# Designing a minibinder for a Pseudomonas phage tail terminator-like protein

The target is a phage tail terminator-like protein from Pseudomonas, possibly just one domain of it.

Target sequence: MSELKVNAALVSAYLATGIIPQARTAFEGVTFEPKAGQTWARLTNLISYREKVGMASGDSSEVGGILQIDLRYPKGVGTGPMLADADTLMRLFDPPKALIYEGQKVKIRRVQRRAISVEDIWQTVSVDVYYWANIVQP

Starting binder sequence: SSEELAEIVRDFLESTKFFRSMARELLKEVIEAGEKGPEELAEAMKELIEILEFMANNRKNYLERAREMLQQ

A model of the two together, with the target as the first chain:
């Protein structure tokens, strides 16, 4: 439950930017076929750790990880649009901002843009969102 | 197309729902911070203002997209 809310907070923030619609975003475990000439994105949530915090009842735990957001653009169209979209993500996830989703708070440790790369017919810019949250089952 | 316009409107409504929910929670933090002191209040207000500014920019961007679609 709580890990689902952490992921939902991160994904909902990404979708709220509107830089790439949900229909053109590849989520984990969901089949997605990009179309040549259309921008698209892939989201990958890499949970790095889960640790118990304290010995009290209520099962408090800290979870942390990285949301990787890969933005894919057709090759050869320049870098202006992709850098503008990456900047929007950077501003939304700018630390020490907290995301709040259905009572679940997710703190952003940092956000980092990786170098632009070219893979096949795509040019890609990636944004890594480093996060943590306390999760407590009711 | 009408389908593309509907997608723009739906995306705007979902974005608005997200930011309104976040702003509502941040307002609670502003109220709590006001009881603690001016430095705490200023920090909480800064976060709320940033979200409100993001909402305003998103509204402008979605309206522009909708207008462009209607001109096609």
């Amino acid at each position: 439950m709580s890990e689902l809310k952490v992921n939902a907070a991160l994904v909902s923030a990404y979708l709220a930017t509107g830089i790439i619609p949900q229909a053109r975003t590849a989520f984990e475990g969901v089949t997605f076929e990009p179309k040549a000439g259309q921008t698209w994105a892939r989201l990958t949530n890499l949970i790095s750790y889960r640790e118990k915090v304290g010995m009290a009842s209520g099962d408090s735990s800290e979870v942390g990880g990285i949301l990787q957001i890969d933005l894919r653009y057709p090759k050869g169209v320049g870098t202006g649009p992709m850098l503008a979209d990456a900047d929007t993500l950077m501003r939304l996830f700018d630390p020490p901002k907290a995301l709040i989703y259905e009572g679940q708070k997710v703190k952003i440790r940092r956000v980092q843009r990786r170098a632009i790369s070219v893979e096949d017919i795509w040019q890609t810019v990636s944004v890594d969102v480093y996060y943590w949250a306390n999760i407590v089952q009711p | 197309s009408s389908e593309e316009l509907a997608e723009i409107v739906r995306d705007f409504l979902e974005s608005t729902k997200f930011f309104r929910s976040m702003a509502r929670e941040l307002l609670k933090e502003v109220i709590e911070a006001g009881e603690k002191g001016p430095e705490e209040l200023a920090e909480a207000m800064k976060e709320l203002i940033e979200i409100l500014e993001f909402m305003a920019n998103n509204r402008k961007n979605y309206l522009e997209r909708a207008r462009e679609m209607l001109q096609q």

All structures and binding outcomes here are computed predictions, and none has been measured in an experiment.

## 1. M22I

How does the binder mutation M22I change affinity for the target?

It probably lowers it. The mutation replaces a flexible methionine in the first helix with a stiffer, branched side chain. Neither the starting design nor the mutant can be placed reliably on the target, so no contact explains the drop. The starting design remains the parent.

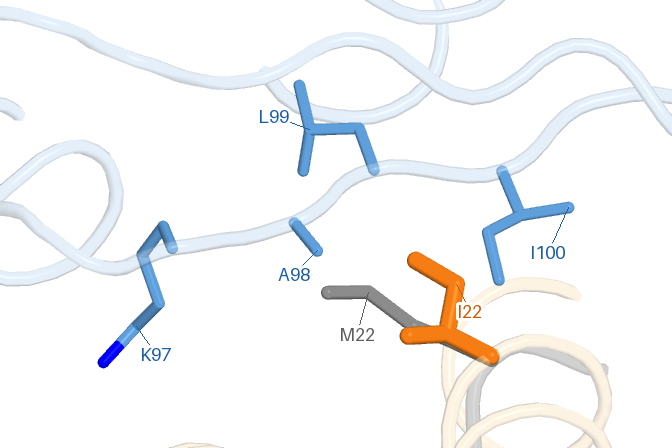
M22I near target K97, A98, L99 and I100, with the old side chain in gray, the new one in orange and target residues in blue. These views use one predicted model apiece and draw its polar contacts as dashes; the description keeps to bonds found in a majority of the models.

## 2. S15A and E29H

Is binding tighter or looser after S15A and E29H?

Tighter, the prediction says. The binder now settles into a defined position, with its A15 against target A16, while its H29 makes no lasting contact. Alanine suits both a helix and a small nonpolar neighbour, so S15A may be the useful change, though the pair cannot be separated. This mutant becomes the parent.

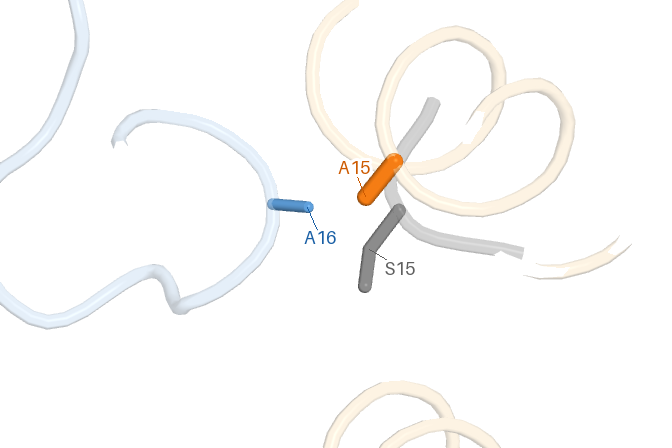
S15A beside target A16.

## 3. R10K, A15M and S21Q

Could R10K, A15M and S21Q give the binder a tighter hold?

No, a much looser hold is predicted, and the mutant has no dependable placement. In the parent, binder R10 makes no stable contact, A15 rests on target A16, and binder S21 hydrogen-bonds to the backbone of target I100 and touches Y101. Longer side chains at 15 or 21 may not fit these spaces. The parent stays.

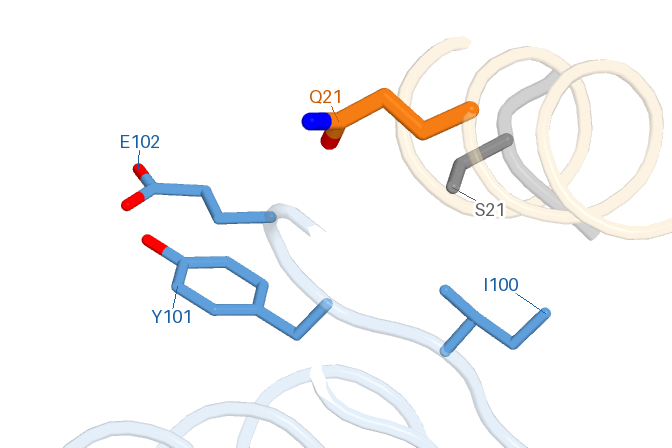
S21Q with target I100, Y101 and E102.

## 4. E47D and N57D

Do E47D and N57D together favour binding or disfavour it?

They are predicted to disfavour it. One shortens an acidic side chain in the second helix, and the other adds a negative charge there. Neither position holds the target consistently in the parent, so the contacts do not explain why the mutant's placement becomes uncertain. Neither mutation is kept.

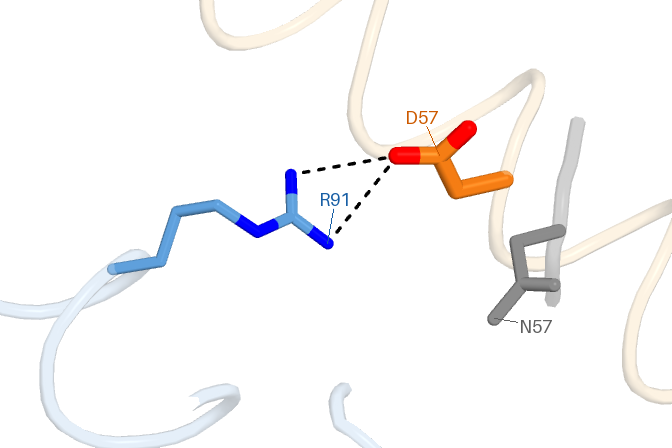
N57D near target R91.

## 5. M22Q

Is the M22Q mutant likely to gain or lose affinity?

It is likely to lose a great deal. Binder M22 lies against target L99 in the parent, whereas the mutant finds no clear binding position. Glutamine is similar in length but ends in a polar amide, probably a poor partner for leucine. Methionine stays.

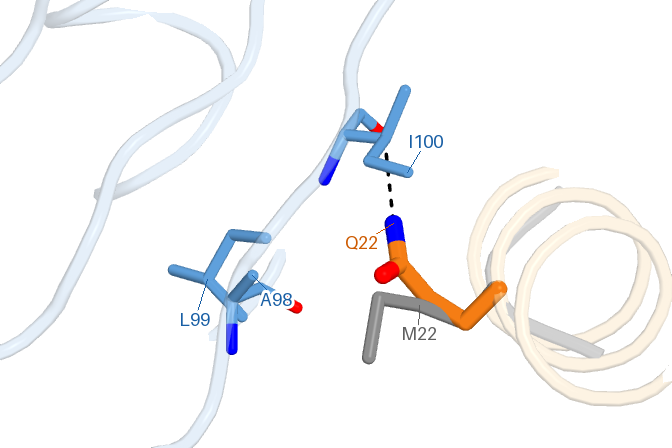
M22Q beside target A98, L99 and I100.

## 6. D11S, A15L and K17V

How do D11S, A15L and K17V change affinity?

They probably lower it sharply, and the binder's placement becomes unreliable. In the parent, binder D11 only grazes target P21 and Q22, and binder K17 grazes target Y101. Binder A15 sits directly against target A16. Both mutants that enlarge it fare badly, which suggests limited room, although each carries other mutations. The parent is unchanged.

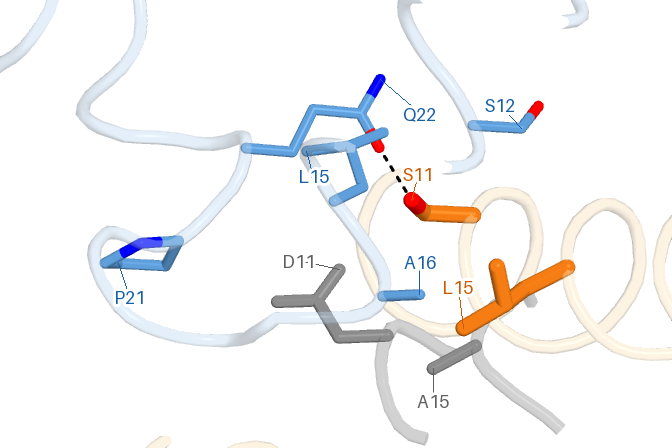
A15L and D11S with target S12, L15, A16, P21 and Q22.

## 7. E7F, S21A and N58S

Is binding tighter or looser after E7F, S21A and N58S?

Neither, really, according to the prediction. Binder F7 loses the glutamate's faint touch on target A23, and binder A21 gives up the serine's contacts with target I100 and Y101. Binder S58, however, hydrogen-bonds to the backbone of target A16, which the asparagine only brushed.

Binder N61 also gains a backbone hydrogen bond to target T17 and contact with G18, and binder Y62 bonds to the backbone of target L15. Gains and losses may cancel. The parent stays.

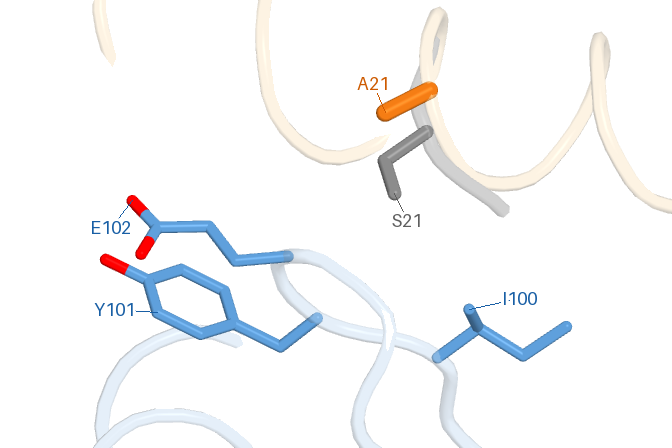
S21A with target I100, Y101 and E102.

## 8. R10K, F54L and Y62R

Could R10K, F54L and Y62R tighten the binder's hold?

No, the computed hold is far looser, with no trustworthy placement. In the parent, binder R10 has no regular partner and Y62 just brushes target G18, but binder F54 covers target T88, R91 and L92. Losing that broad ring is a plausible cause, though it is not tested alone. All three are dropped.

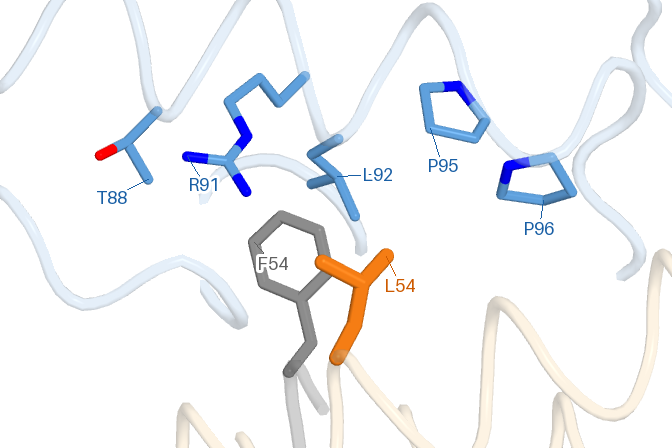
F54L with target T88, R91, L92, P95 and P96.

## 9. F18L, F19I and E50D

Do F18L, F19I and E50D favour binding or disfavour it?

They are expected to disfavour it strongly, and the mutant lacks a settled position. In the parent, binder F18 spreads over target S12, A13, A16 and Y101, binder F19 also meets target A16, and binder E50 forms a salt bridge with target K97. All three replacements are smaller and may fall short of these partners. The parent is retained.

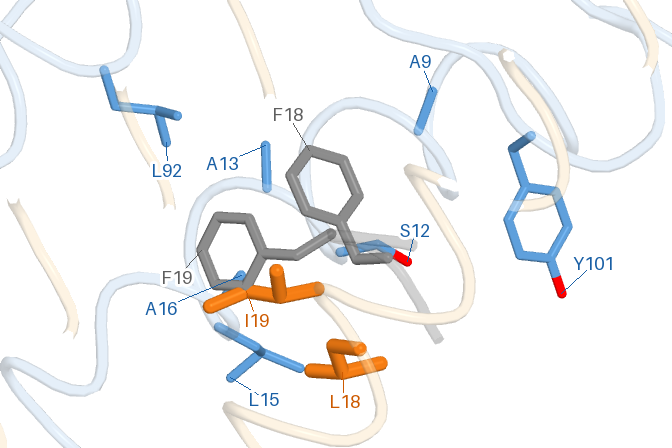
F18L and F19I with target A9, S12, A13, L15, A16, L92 and Y101.

## 10. H29E, L41A and E50A

Is the mutant with H29E, L41A and E50A likely to gain or lose affinity?

It is likely to gain a great deal. Where the histidine had no lasting partner, the restored binder E29 touches target I100 and forms a salt bridge with K105. Binder A50 rests against target K97 in place of the old salt bridge. Binder position 41 makes no stable contact before or after.

The binder also shifts. Its F19 reaches target L92, its L26 meets target I100, and its E25 hydrogen-bonds to the backbone of target G103, while its S21 loses the bond to target I100. The new charge pair and the smaller residue at 50 may together allow a better fit. All three mutations pass into the new parent.

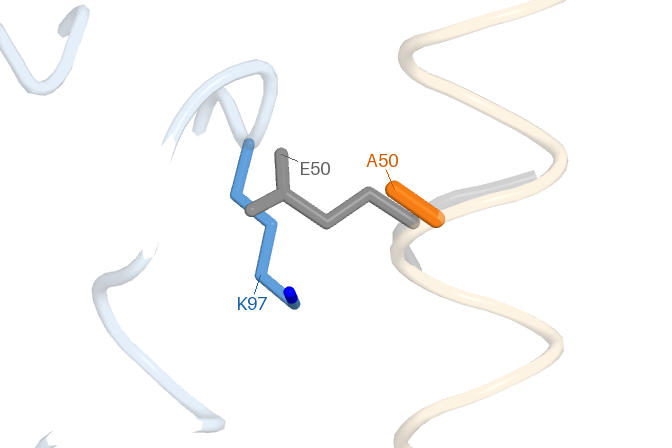
E50A beside target K97, with the old binder laid onto the new pose.

## 11. I51T

How does I51T change affinity?

It probably lowers it greatly. Binder I51 presses against target K97, whereas threonine only skims K97 and A98. Lysine has a long hydrocarbon stem, and the smaller, more polar threonine presumably covers it less well. Isoleucine stays.

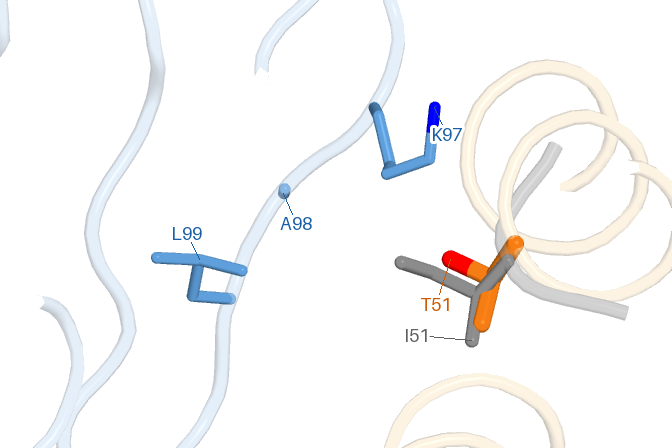
I51T with target K97, A98 and L99.

## 12. F19I and K46E

Is binding tighter or looser after F19I and K46E?

Much looser, by prediction. Binder F19 spans target A16 and L92, but isoleucine reaches only A16. Binder E46 sits closer against target P96 than the lysine did, while binder Y62 loses its backbone hydrogen bond to target A16 and its contact with T17. The ring at 19 may help seat the binder, though the charge reversal could also matter. Both mutations are discarded.

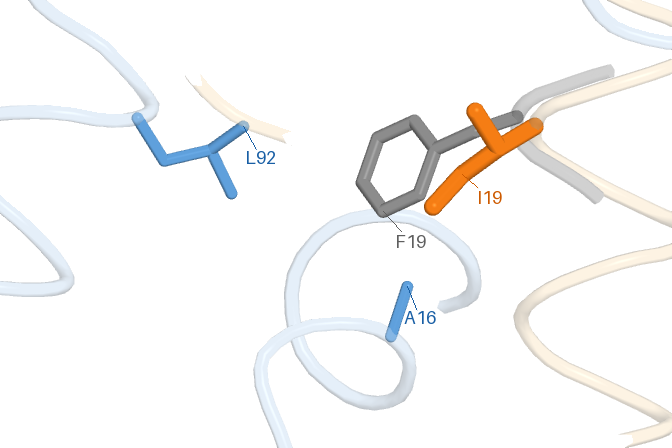
F19I with target A16 and L92.

## 13. M22Q

Could M22Q give the current parent a tighter hold?

No, a far looser hold is expected. Binder M22 now touches both target L99 and I100, and glutamine again leaves the placement uncertain. Since isoleucine also did worse in the starting design, this site may need methionine's flexible shape as well as its nonpolar character. M22 is kept.

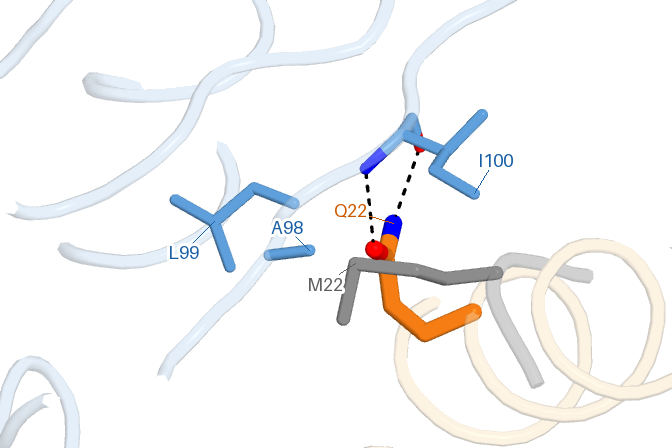
M22Q near target A98, L99 and I100.

## 14. I51Q, F54L and Y62F

Do I51Q, F54L and Y62F favour binding or disfavour it?

They are predicted to disfavour it heavily, leaving no reliable placement. In the parent, binder I51 lies on target K97 and binder F54 on target T88, R91 and L92. Binder Y62 touches target T17 and G18 and hydrogen-bonds to the backbone of A16 and G18. The mutant makes 51 polar, shrinks 54 and removes the hydroxyl at 62, any of which could hurt. The parent stands.

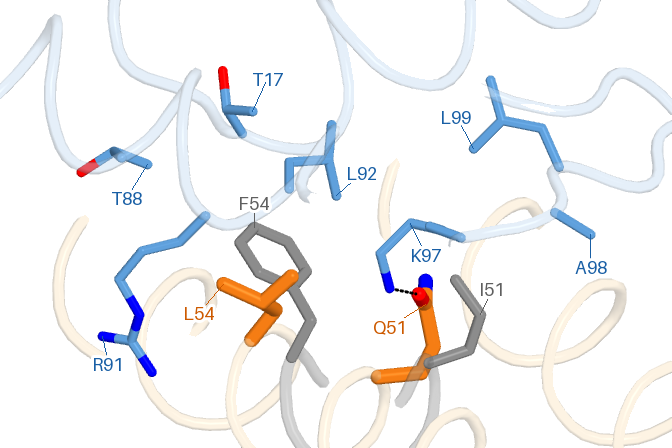
F54L and I51Q with target T17, T88, R91, L92, K97, A98 and L99.

## 15. E25L

Is the E25L mutant likely to gain or lose affinity?

It is likely to lose heavily, and its position on the target is unresolved. Binder E25 rests on target I100 and hydrogen-bonds to the backbone of the loop at E102 and G103. Leucine could supply nonpolar contact, but its side chain cannot make those bonds, which probably explains the loss. Glutamate stays.

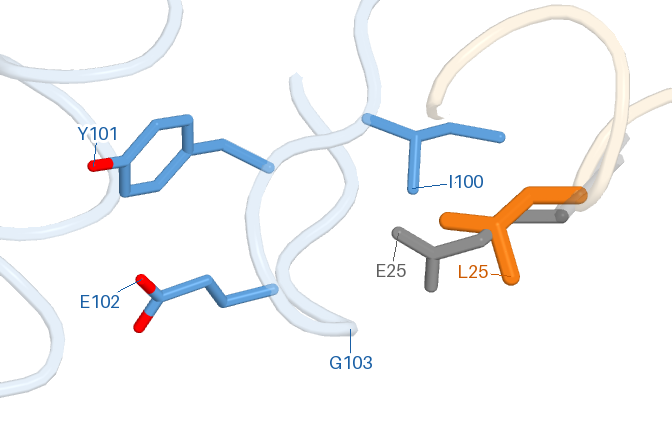
E25L with target I100, Y101, E102 and G103.

## 16. E7V and A50H

How do E7V and A50H change affinity?

They probably lower it substantially. Binder position 7 has no consistent contact either way. Binder H50 keeps the alanine's contact with target K97 and adds backbone hydrogen bonds to R91 and L92.

Elsewhere, binder E47 comes to rest on target K97 but loses its salt bridge with K105. Binder M22 loses target I100, and binder E25 loses its bond to target G103. The bulkier histidine may gain local contacts at the expense of the wider fit. The parent is kept.

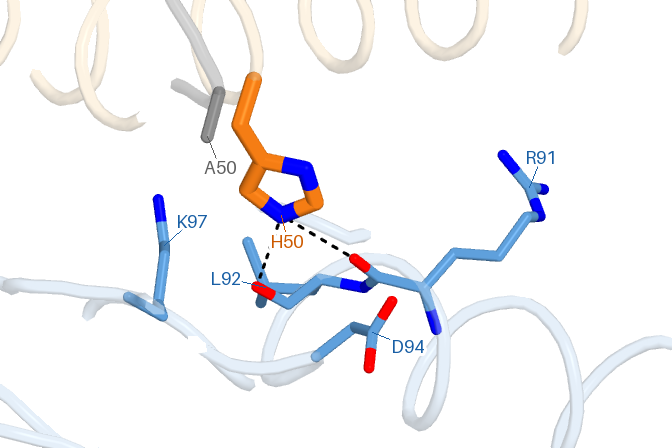
A50H with target R91, L92, D94 and K97.

## 17. N57D

Is binding tighter or looser after N57D alone?

Tighter, in the prediction. Binder N57 scarcely meets target R91, whereas the similarly sized, negatively charged aspartate forms a salt bridge with it, the likely source of the gain. The same mutation was part of a poorer mutant earlier, but that one also carried E47D and had a different parent. N57D is carried forward.

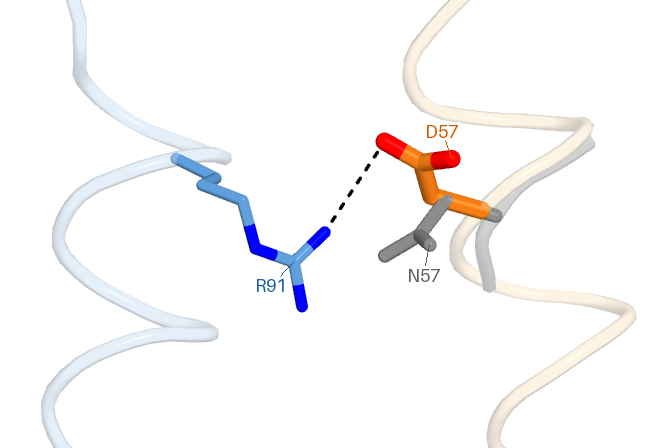
N57D beside target R91.

## 18. L26V, E29M and R65Q

Could L26V, E29M and R65Q give the binder a tighter hold?

No, the modelled hold is much looser, and no placement is convincing. In the parent, binder L26 rests on target I100, binder E29 pairs with target K105, and binder R65 hydrogen-bonds to the backbone of target T17 and G18. Valine is shorter, methionine is uncharged, and glutamine has less reach than arginine, so each could contribute. None is kept.

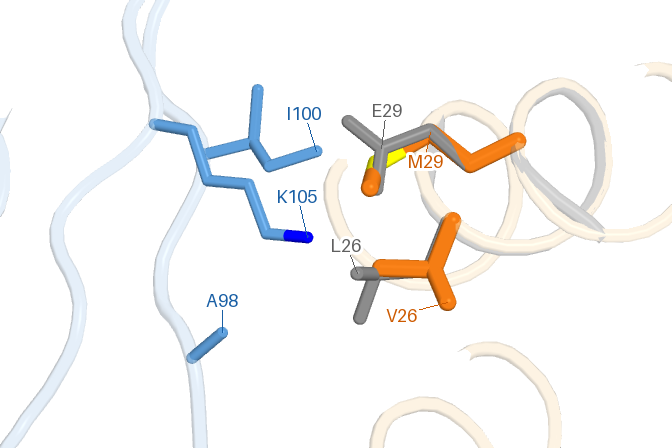
E29M and L26V with target A98, I100 and K105, the mutant laid onto the parent's pose.

## The final design

The best design is the N57D mutant from trial 17. It differs from the start by S15A, L41A, E50A and N57D, and is predicted to bind far better, with a well-defined interface.

Final binder sequence: SSEELAEIVRDFLEATKFFRSMARELLKEVIEAGEKGPEEAAEAMKELIAILEFMADNRKNYLERAREMLQQ

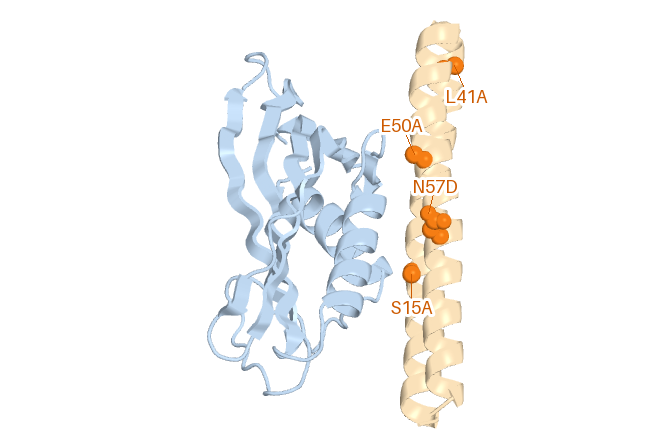
The final complex, with the target in pale blue, the binder in pale orange and side chains that differ from the start as orange spheres.

## What the target wants

The predictions favour a nonpolar centre built from both binder helices. In the first helix, small A15 and aromatic F18 and F19 cover the target's S12, A13 and A16, with F19 extending to target L92. Binder M22 and L26 cover the target strand at L99 and I100. In the second helix, small A50 and nonpolar I51 lie against target K97, and aromatic F54 covers target T88, R91 and L92.

Around this centre, the predictions favour acidic residues facing the target's positive charges: binder E29 with target K105, binder E47 with target K105 and K107, and binder D57 with target R91. They also favour side chains that can hydrogen-bond to the target's backbone, with binder E25 at target G103 and binder N58, Y62 and R65 along target A16 to G18.

The clearest things to avoid, each predicted to be costly on its own, are a polar replacement for binder M22 or I51 and a nonpolar one for E25. Mutants with several changes also argue, less directly, against enlarging binder A15 or A50 and against shrinking F18, F19 or F54. A new contact appears worthwhile only if the rest of the interface stays in place.